Client: My target comes from acyl-[acyl-carrier-protein]--UDP-N-acetylglucosamine O-acyltransferase of Pseudomonadota: MNVIHRSSIVDQKAILGTNIEIGPFCTVGPGVKIGNGCKLVSHVVLDGDTDIGDRNTFYPFAIIGAEPQDKKYQQ

The starting antibody Fv is: VH: EVQLVESGGGVVQPGGSLRLSCAASGFTFSDYLMHWVRQAPGKGLEWVSVIGYDDSQTYYADSVKGRFSISRDDSKNSLYLQMNSLRTEDTALYYCAKDTQELADYVAVDLLAMDVWGQGTTVTVSS VL: QSVLTQPPSASGTPGQRVTISCSGSSSKMADLYINWYQQLPGTAPKLLIYSNNKRPSGVPDRFSGSKSGTSASLAISGLQSEDEADYYCAAVERVSVIVFGGGTKLTVL

The two are predicted to dock like this:
């Protein structure tokens, strides 16, 4: 069962495995693939042509993808 | 009693536009995801679109994406489908449907199901 | 090339048990949650089964759903003349995108 927070935007072309949790204020782009059991805690951006393996956890303000967005980098 | 009543169907030429409406009653409209489903004459069901709490959580069938826009007005208990660049293959009976799931902080996006349906409004696209 | 494939027709006599199959073209069928809809002639569809095997309130227990491997089934026991309808399976294929099977016309003889 996959769950997505109401504040998050997941492109319908994204490929999701099973048992995924996408927390608040996340963005998942069209070229992204996410493996089983992954969790995006909050404020995570996955973009570009990105393939995420199983059972990964992304913590707030992680930005993964091909776009250079230096001004958006925050930790 | 939960009720959904569609309106706004009609006859249009290819390339034209129509806006469908769905009036909801008997439940807290703002608490539920809402769908459009269509059925061409003598054919099966085709899912068209779903909306969550607003325009940021909208999803579309490939056949209509970029041409159709789903929206809702919770103050009026109303669901809308704006149909642009209409084609003859868009000719169908259009149903409004309520999802079983309440809008919570999290939505189980793989468990969508439609438990209450309207009676439909007919759209005919002919040249 | 339908994601969900149903036989175009089925038939039975009153009192019989009939099944309607819904099969996927991909190995992801095992991860899908299958819904079934009944459409009586000239009416809107009605949710009959959700999440593979759950019945909404008001649906008789003679309707049951099951899923095994790459196939799902709707079973109707004690077939009645009012069960003559079109039956559709459906699932979420990808991020809130729903697909229906082609439908099965059930005739009660």
């Amino acid at each position: 069962m996959n769950v997505i927070h109401r504040s998050s935007i997941v492109d319908q072309k994204a490929i999701l495995g099973t048992n995924i949790e996408i927390g608040p204020f996340c963005t998942v782009g069209p070229g992204v693939k996410i493996g089983n059991g992954c969790k995006l805690v909050s404020h995570v951006v996955l973009d570009g042509d990105t393939d995420i393996g199983d059972r990964n956890t992304f913590y707030p303000f992680a930005i993964i993808g091909a776009e250079p967005q230096d001004k958006k980098y925050q930790q | 009693e939960v009720q959904l009543v569609e309106s706004g169907g009609g006859v249009v030429q290819p390339g034209g536009s129509l806006r469908l409406s769905c009036a909801a009653s008997g439940f807290t409209f703002s608490d539920y995801l809402m769908h459009w489903v269509r059925q061409a004459p003598g054919k099966g069901l085709e899912w068209v679109s779903v909306i969550g709490y607003d325009d940021s959580q909208t999803y579309y069938a490939d056949s209509v994406k970029g041409r159709f826009s789903i929206s809702r007005d919770d103050s009026k208990n109303s669901l809308y489908l704006q149909m642009n660049s209409l084609r003859t293959e868009d000719t169908a009976l259009y149903y409004c449907a309520k999802d079983t799931q309440e809008l919570a902080d999290y939505v189980a996006v793989d468990l969508l199901a439609m438990d209450v349906w309207g009676q439909g409004t007919t759209v005919t696209v002919s040249s | 090339q339908s994601v969900l494939t149903q036989p175009p027709s089925a038939s039975g006599t009153p009192g019989q048990r009939v099944t309607i199959s819904c099969s996927g073209s991909s190995s992801k069928m095992a991860d899908l949650y299958i819904n079934w809809y009944q459409q009586l002639p000239g009416t809107a569809p009605k949710l009959l089964i959700y999440s593979n095997n759950k019945r909404p309130s008001g649906v008789p227990d003679r309707f049951s759903g099951s899923k095994s491997g790459t196939s799902a089934s709707l079973a109707i026991s004690g077939l009645q003349s009012e069960d003559e309808a079109d039956y559709y399976c459906a699932a979420v294929e990808r991020v809130s995108v729903i697909v229906f099977g082609g439908g099965t016309k059930l005739t009660v003889l």

Where do they meet?

Consultant: Numbering each chain sequentially, VH D105, V107 and V109 in CDR-H3 pair backbone to backbone with target R6, I4 and N2. CDR-H2 reaches target H5, R6, V10 and Q12, while VL CDR-L3 rests against target V10, Q12 and L16. Every structure and binding outcome here is a computational prediction, not a measurement.

Client: What does the first step, VH Y53D with VL D31L and V95F, do?

Consultant: It ranks lower than the parent sequence, meaning the best design so far. VH D53 replaces packing against target R6 with a salt bridge, and VL L31 nearly loses target T18. VL F95 adds target I4, D11 and Q12, but VH K65 and VL V97 stop packing against Q12. The ring may crowd its neighbours, though no mutation is isolated.

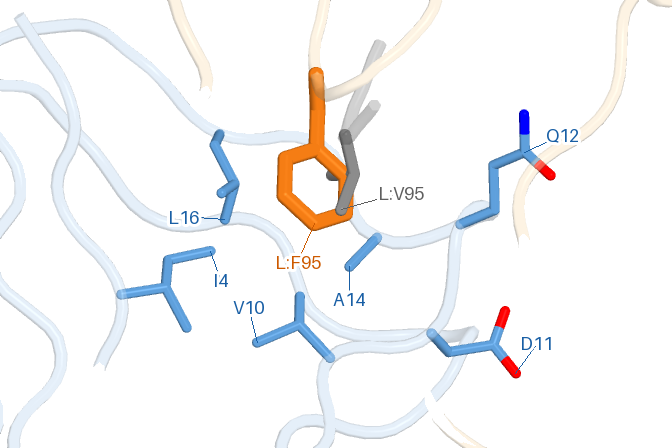
VL V95F near target V10, Q12 and L16, with the old side chain gray, the new one orange and target residues blue. Dashes in these pictures mark polar contacts in a single prediction; only those that persist from model to model count as bonds in the text.

Client: And VH Y53E alone?

Consultant: That ranks about the same, so the parent sequence stays. Glutamate forms a salt bridge with target R6, apparently an even trade for tyrosine's packing.

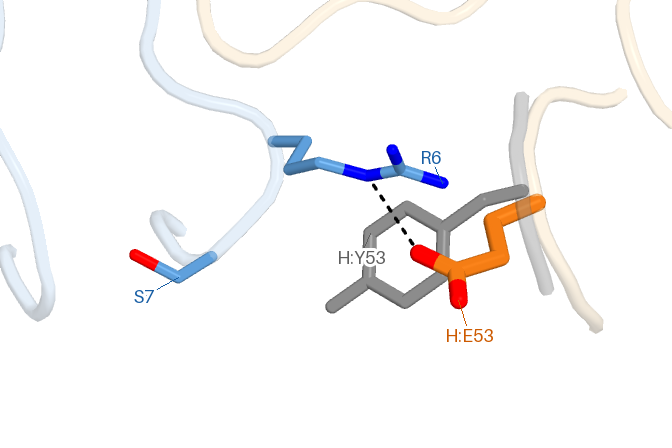
VH Y53E beside target R6 and S7.

Client: How about VH Y53R, A104H and Y106T?

Consultant: This step ranks far lower. VH R53 puts a positive charge beside target R6, and VH T106 keeps target I4 and H5 but loses V3 and G23. VH H104, like alanine, only grazes target R6. Repulsion and the missing ring are both plausible causes.

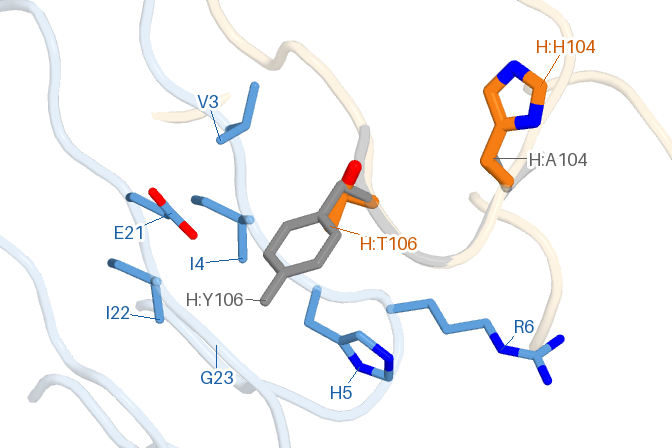
VH Y106T and A104H with target V3 through R6 and G23.

Client: What happens with VH A108L plus VL Y33K and V97S?

Consultant: Together they rank far lower. VH L108 reaches target V3 as well as M1, but VL K33 loses tyrosine's faint touch on M1, and VL S97 hardly reaches target Q12. VH K65 switches from packing to hydrogen bonding with Q12. Lost VL contact or leucine's bulk could be responsible.

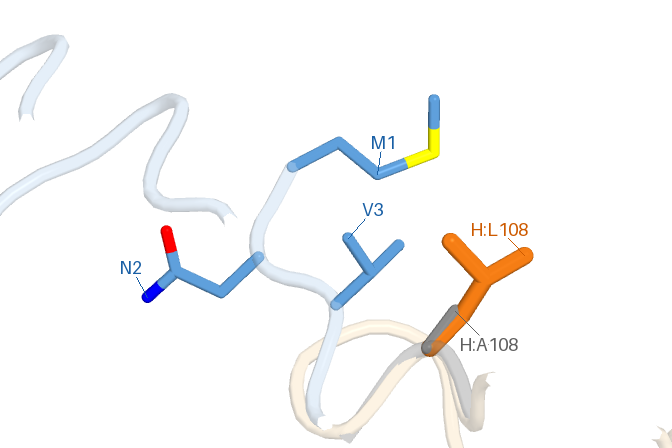
VH A108L beside target M1, N2 and V3.

Client: Take VH A104P and V107I with VL S96A.

Consultant: The ranking is essentially unchanged, and none is kept. VH P104 gains a backbone hydrogen bond to target R6, while VL position 96 still lacks steady contact. VH I107 preserves the pairing with target I4, as one might expect when one beta-branched residue replaces another.

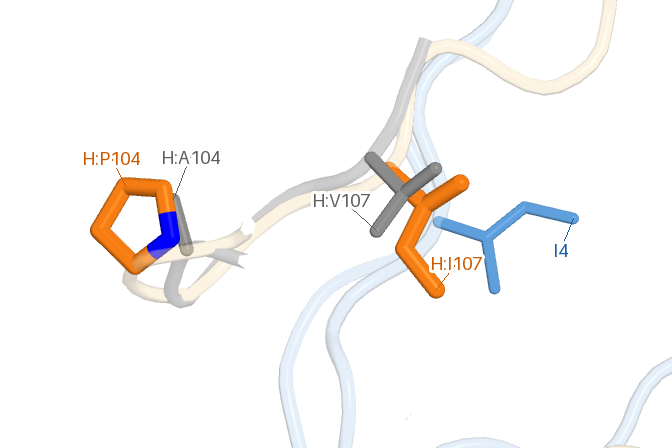
VH V107I and A104P with target I4.

Client: What about VL R94Q?

Consultant: It ranks level with the parent sequence, which stays. Either side chain only brushes target Q12 and K13, so the charge here seems to matter little.

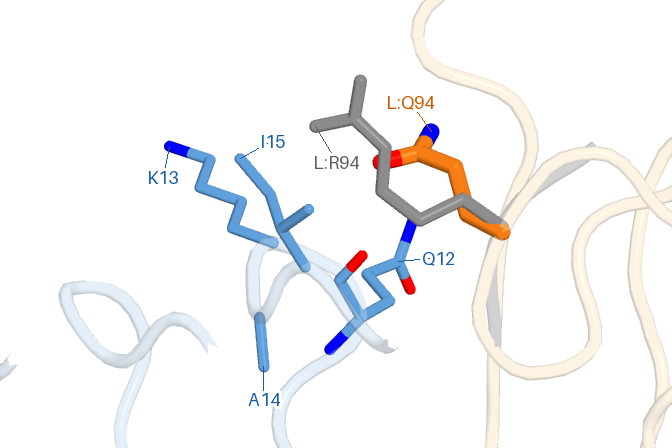
VL R94Q near target Q12, K13 and A14.

Client: And VL V97Y?

Consultant: Again the rank is about the same, and valine stays. Packing against target Q12 fades, while VH K65 and the VL S96 backbone gain hydrogen bonds to it, and VH Y53 gains one to target R6. These changes may cancel out.

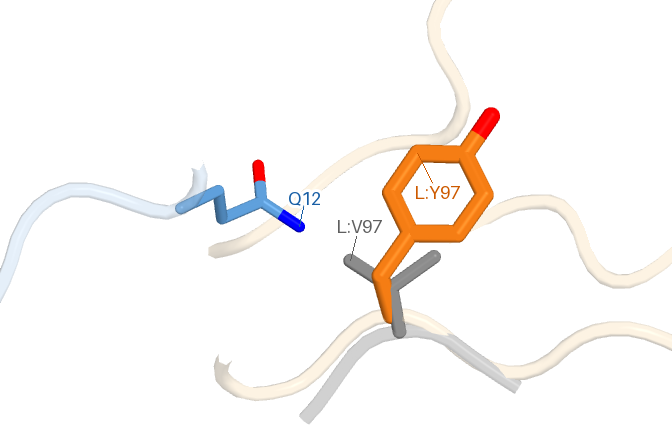
VL V97Y beside target Q12.

Client: How do VH D105R and VL V95G fare?

Consultant: They rank far lower, with no reliable placement of the antibody, so new contacts cannot be read. Previously, VH D105 pairs with target R6 and VL V95 covers target V10 and L16. Arginine might repel R6, and glycine removes a hydrophobic side chain; either could matter.

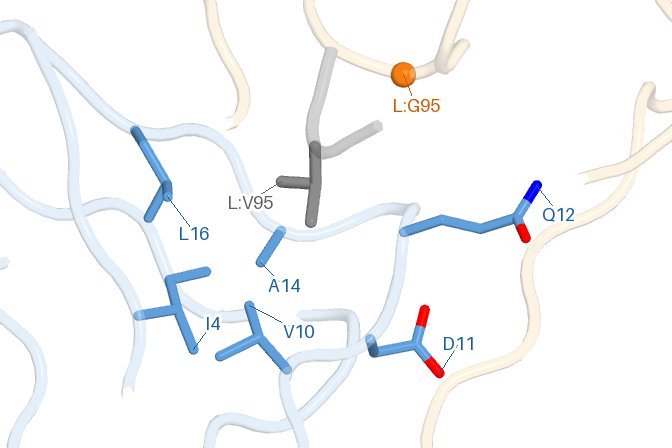
VL V95G laid onto the earlier design's pose, near target V10, Q12 and L16.

Client: What comes of VH Y106S with VL R94I?

Consultant: The pair ranks lower. Where tyrosine lies across target V3, I4, H5 and G23, serine only skims the strand. VL I94 remains peripheral. The lost ring is the likelier cause, consistent with the threonine step, though neither tests it alone.

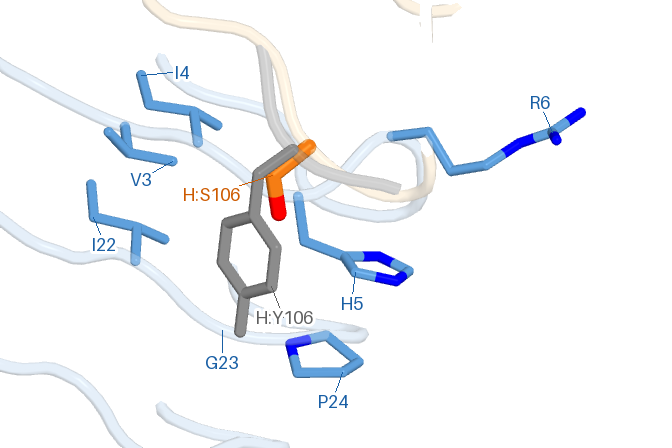
VH Y106S with target V3, I4, H5 and G23.

Client: And VH V109N with VL V95H?

Consultant: This also ranks lower. VH N109 retains backbone pairing with target N2 and contact with I4, but stops packing against N2. VL H95 adds target Q12 and a hydrogen bond to the D11 backbone. Both bring polar groups to hydrophobic surfaces, which may cost more than that bond returns.

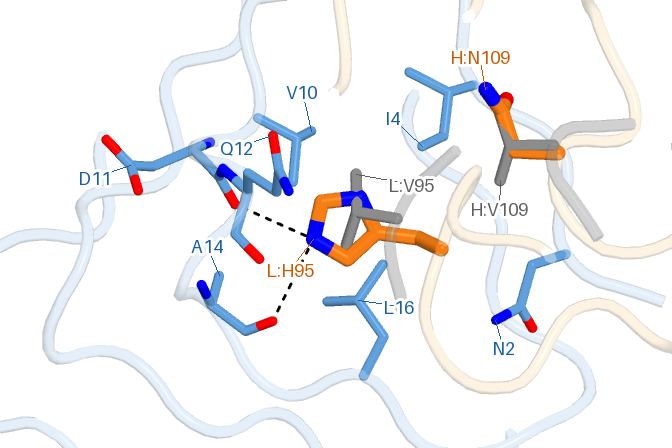
VL V95H and VH V109N with target N2, I4, V10, D11 and L16.

Client: What do VH Y53W and L111Y give?

Consultant: They rank higher, and both enter the parent sequence. VH W53 spans target H5 as well as R6, while VH Y111 keeps the contact with target M1. VH Q57 loses its hold on R6. The broader indole may suit those flat histidine and arginine groups, but the credit cannot be divided.

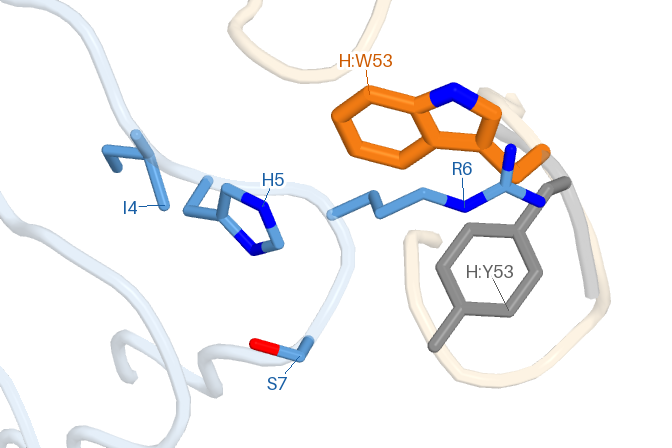
VH Y53W beside target I4, H5 and R6.

Client: On that parent sequence, what does VL V95Y do?

Consultant: It ranks lower. Tyrosine adds target I4, D11 and Q12 and hydrogen bonds to the V10 backbone, yet VH K65 loses its packing against Q12, as in the phenylalanine step. This mutation stands alone, suggesting that compact valine fits better despite touching less.

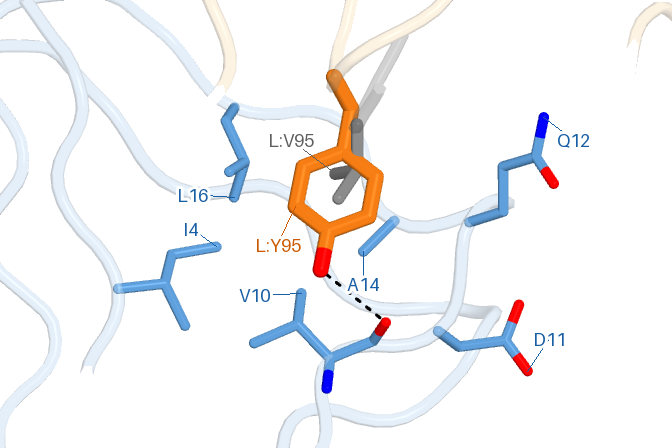
VL V95Y among target I4, V10, D11, Q12 and L16.

Client: How about VH D110Y?

Consultant: The design ranks far lower, and its predicted position becomes uncertain. Aspartate sits against target M1 and N2 and hydrogen bonds to the N2 backbone. A bulky ring probably cannot reproduce that short polar anchor.

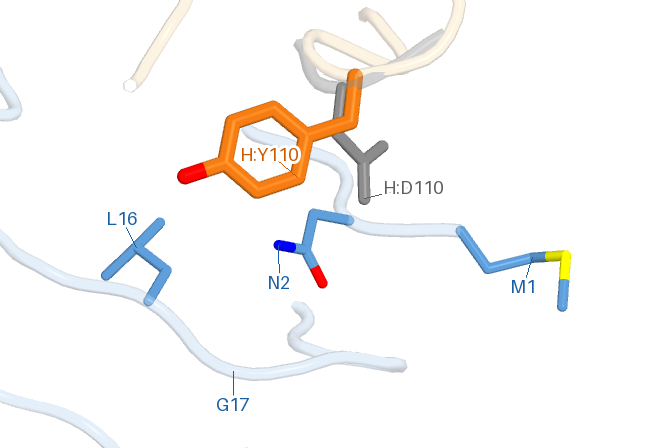
VH D110Y near target M1 and N2.

Client: And VH Q57H?

Consultant: This one ranks higher and is carried forward. In the parent sequence, glutamine hydrogen bonds to the target S8 backbone. Histidine keeps that bond, adds one to the R6 backbone and rests against target I9, while VH Y59 regains its bond to the target V10 backbone. A rigid polar ring seems suited to both bonding and packing along this loop.

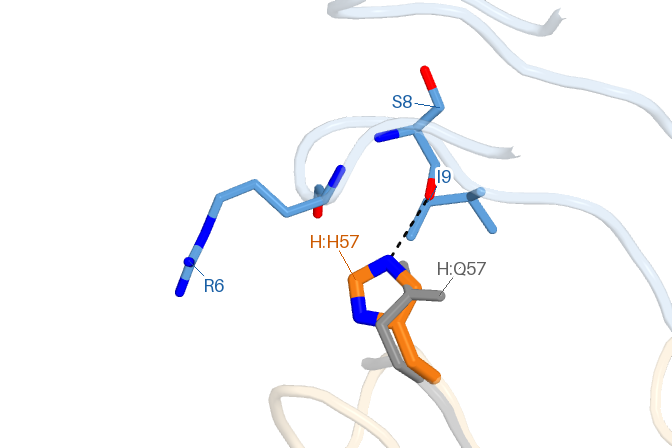
VH Q57H with target R6, S8 and I9.

Client: What about VH G52L, A104G and V109I?

Consultant: The combination ranks higher, so all three are kept. VH I109 meets target N2 and I4 as valine does, VH L52 makes no stable contact, and VH G104 stays marginal to target R6. Elsewhere, VH W53 gains target I4 and VL V95 gains Q12, while VL R94 loses a bond to the Q12 backbone. Packing may be snugger, but the contacts do not reveal which mutation helps.

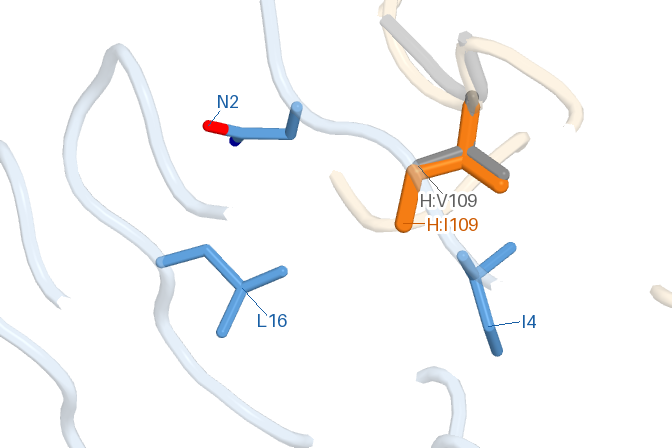
VH V109I beside target N2, I4 and L16.

Client: Which design is best overall?

Consultant: The one carrying VH G52L, Y53W, Q57H, A104G, V109I and L111Y, with VL unchanged. It ranks far higher than the start, with a confidently predicted interface: VH: EVQLVESGGGVVQPGGSLRLSCAASGFTFSDYLMHWVRQAPGKGLEWVSVILWDDSHTYYADSVKGRFSISRDDSKNSLYLQMNSLRTEDTALYYCAKDTQELGDYVAIDYLAMDVWGQGTTVTVSS VL: QSVLTQPPSASGTPGQRVTISCSGSSSKMADLYINWYQQLPGTAPKLLIYSNNKRPSGVPDRFSGSKSGTSASLAISGLQSEDEADYYCAAVERVSVIVFGGGTKLTVL

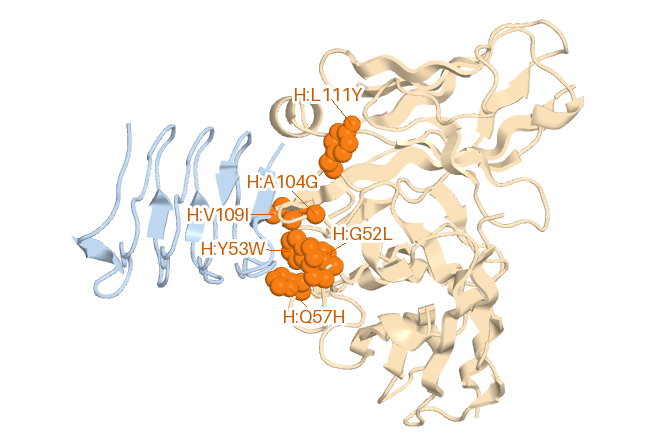
The final complex, with the target pale blue, the binder pale orange and side chains that differ from the start as orange spheres.

Client: So what does this target want from a binder?

Consultant: The predictions favor backbone pairing from VH 105, 107 and 109 to target R6, I4 and N2, with valine or isoleucine at 107 and 109, tyrosine at 106 and aspartate at 110. They also favor histidine at VH 57 along target R6 to I9, and compact valine at VL 95 against target V10 and L16. Tryptophan at VH 53 and tyrosine at VH 111 are supported as a pair.

They argue most directly against tyrosine at VH 110 or VL 95. Combined mutations also caution against positive charge near target R6, small residues at VH 106, polar ones at VH 109, and glycine, histidine or phenylalanine at VL 95. Extra contacts alone do not ensure stronger predicted binding.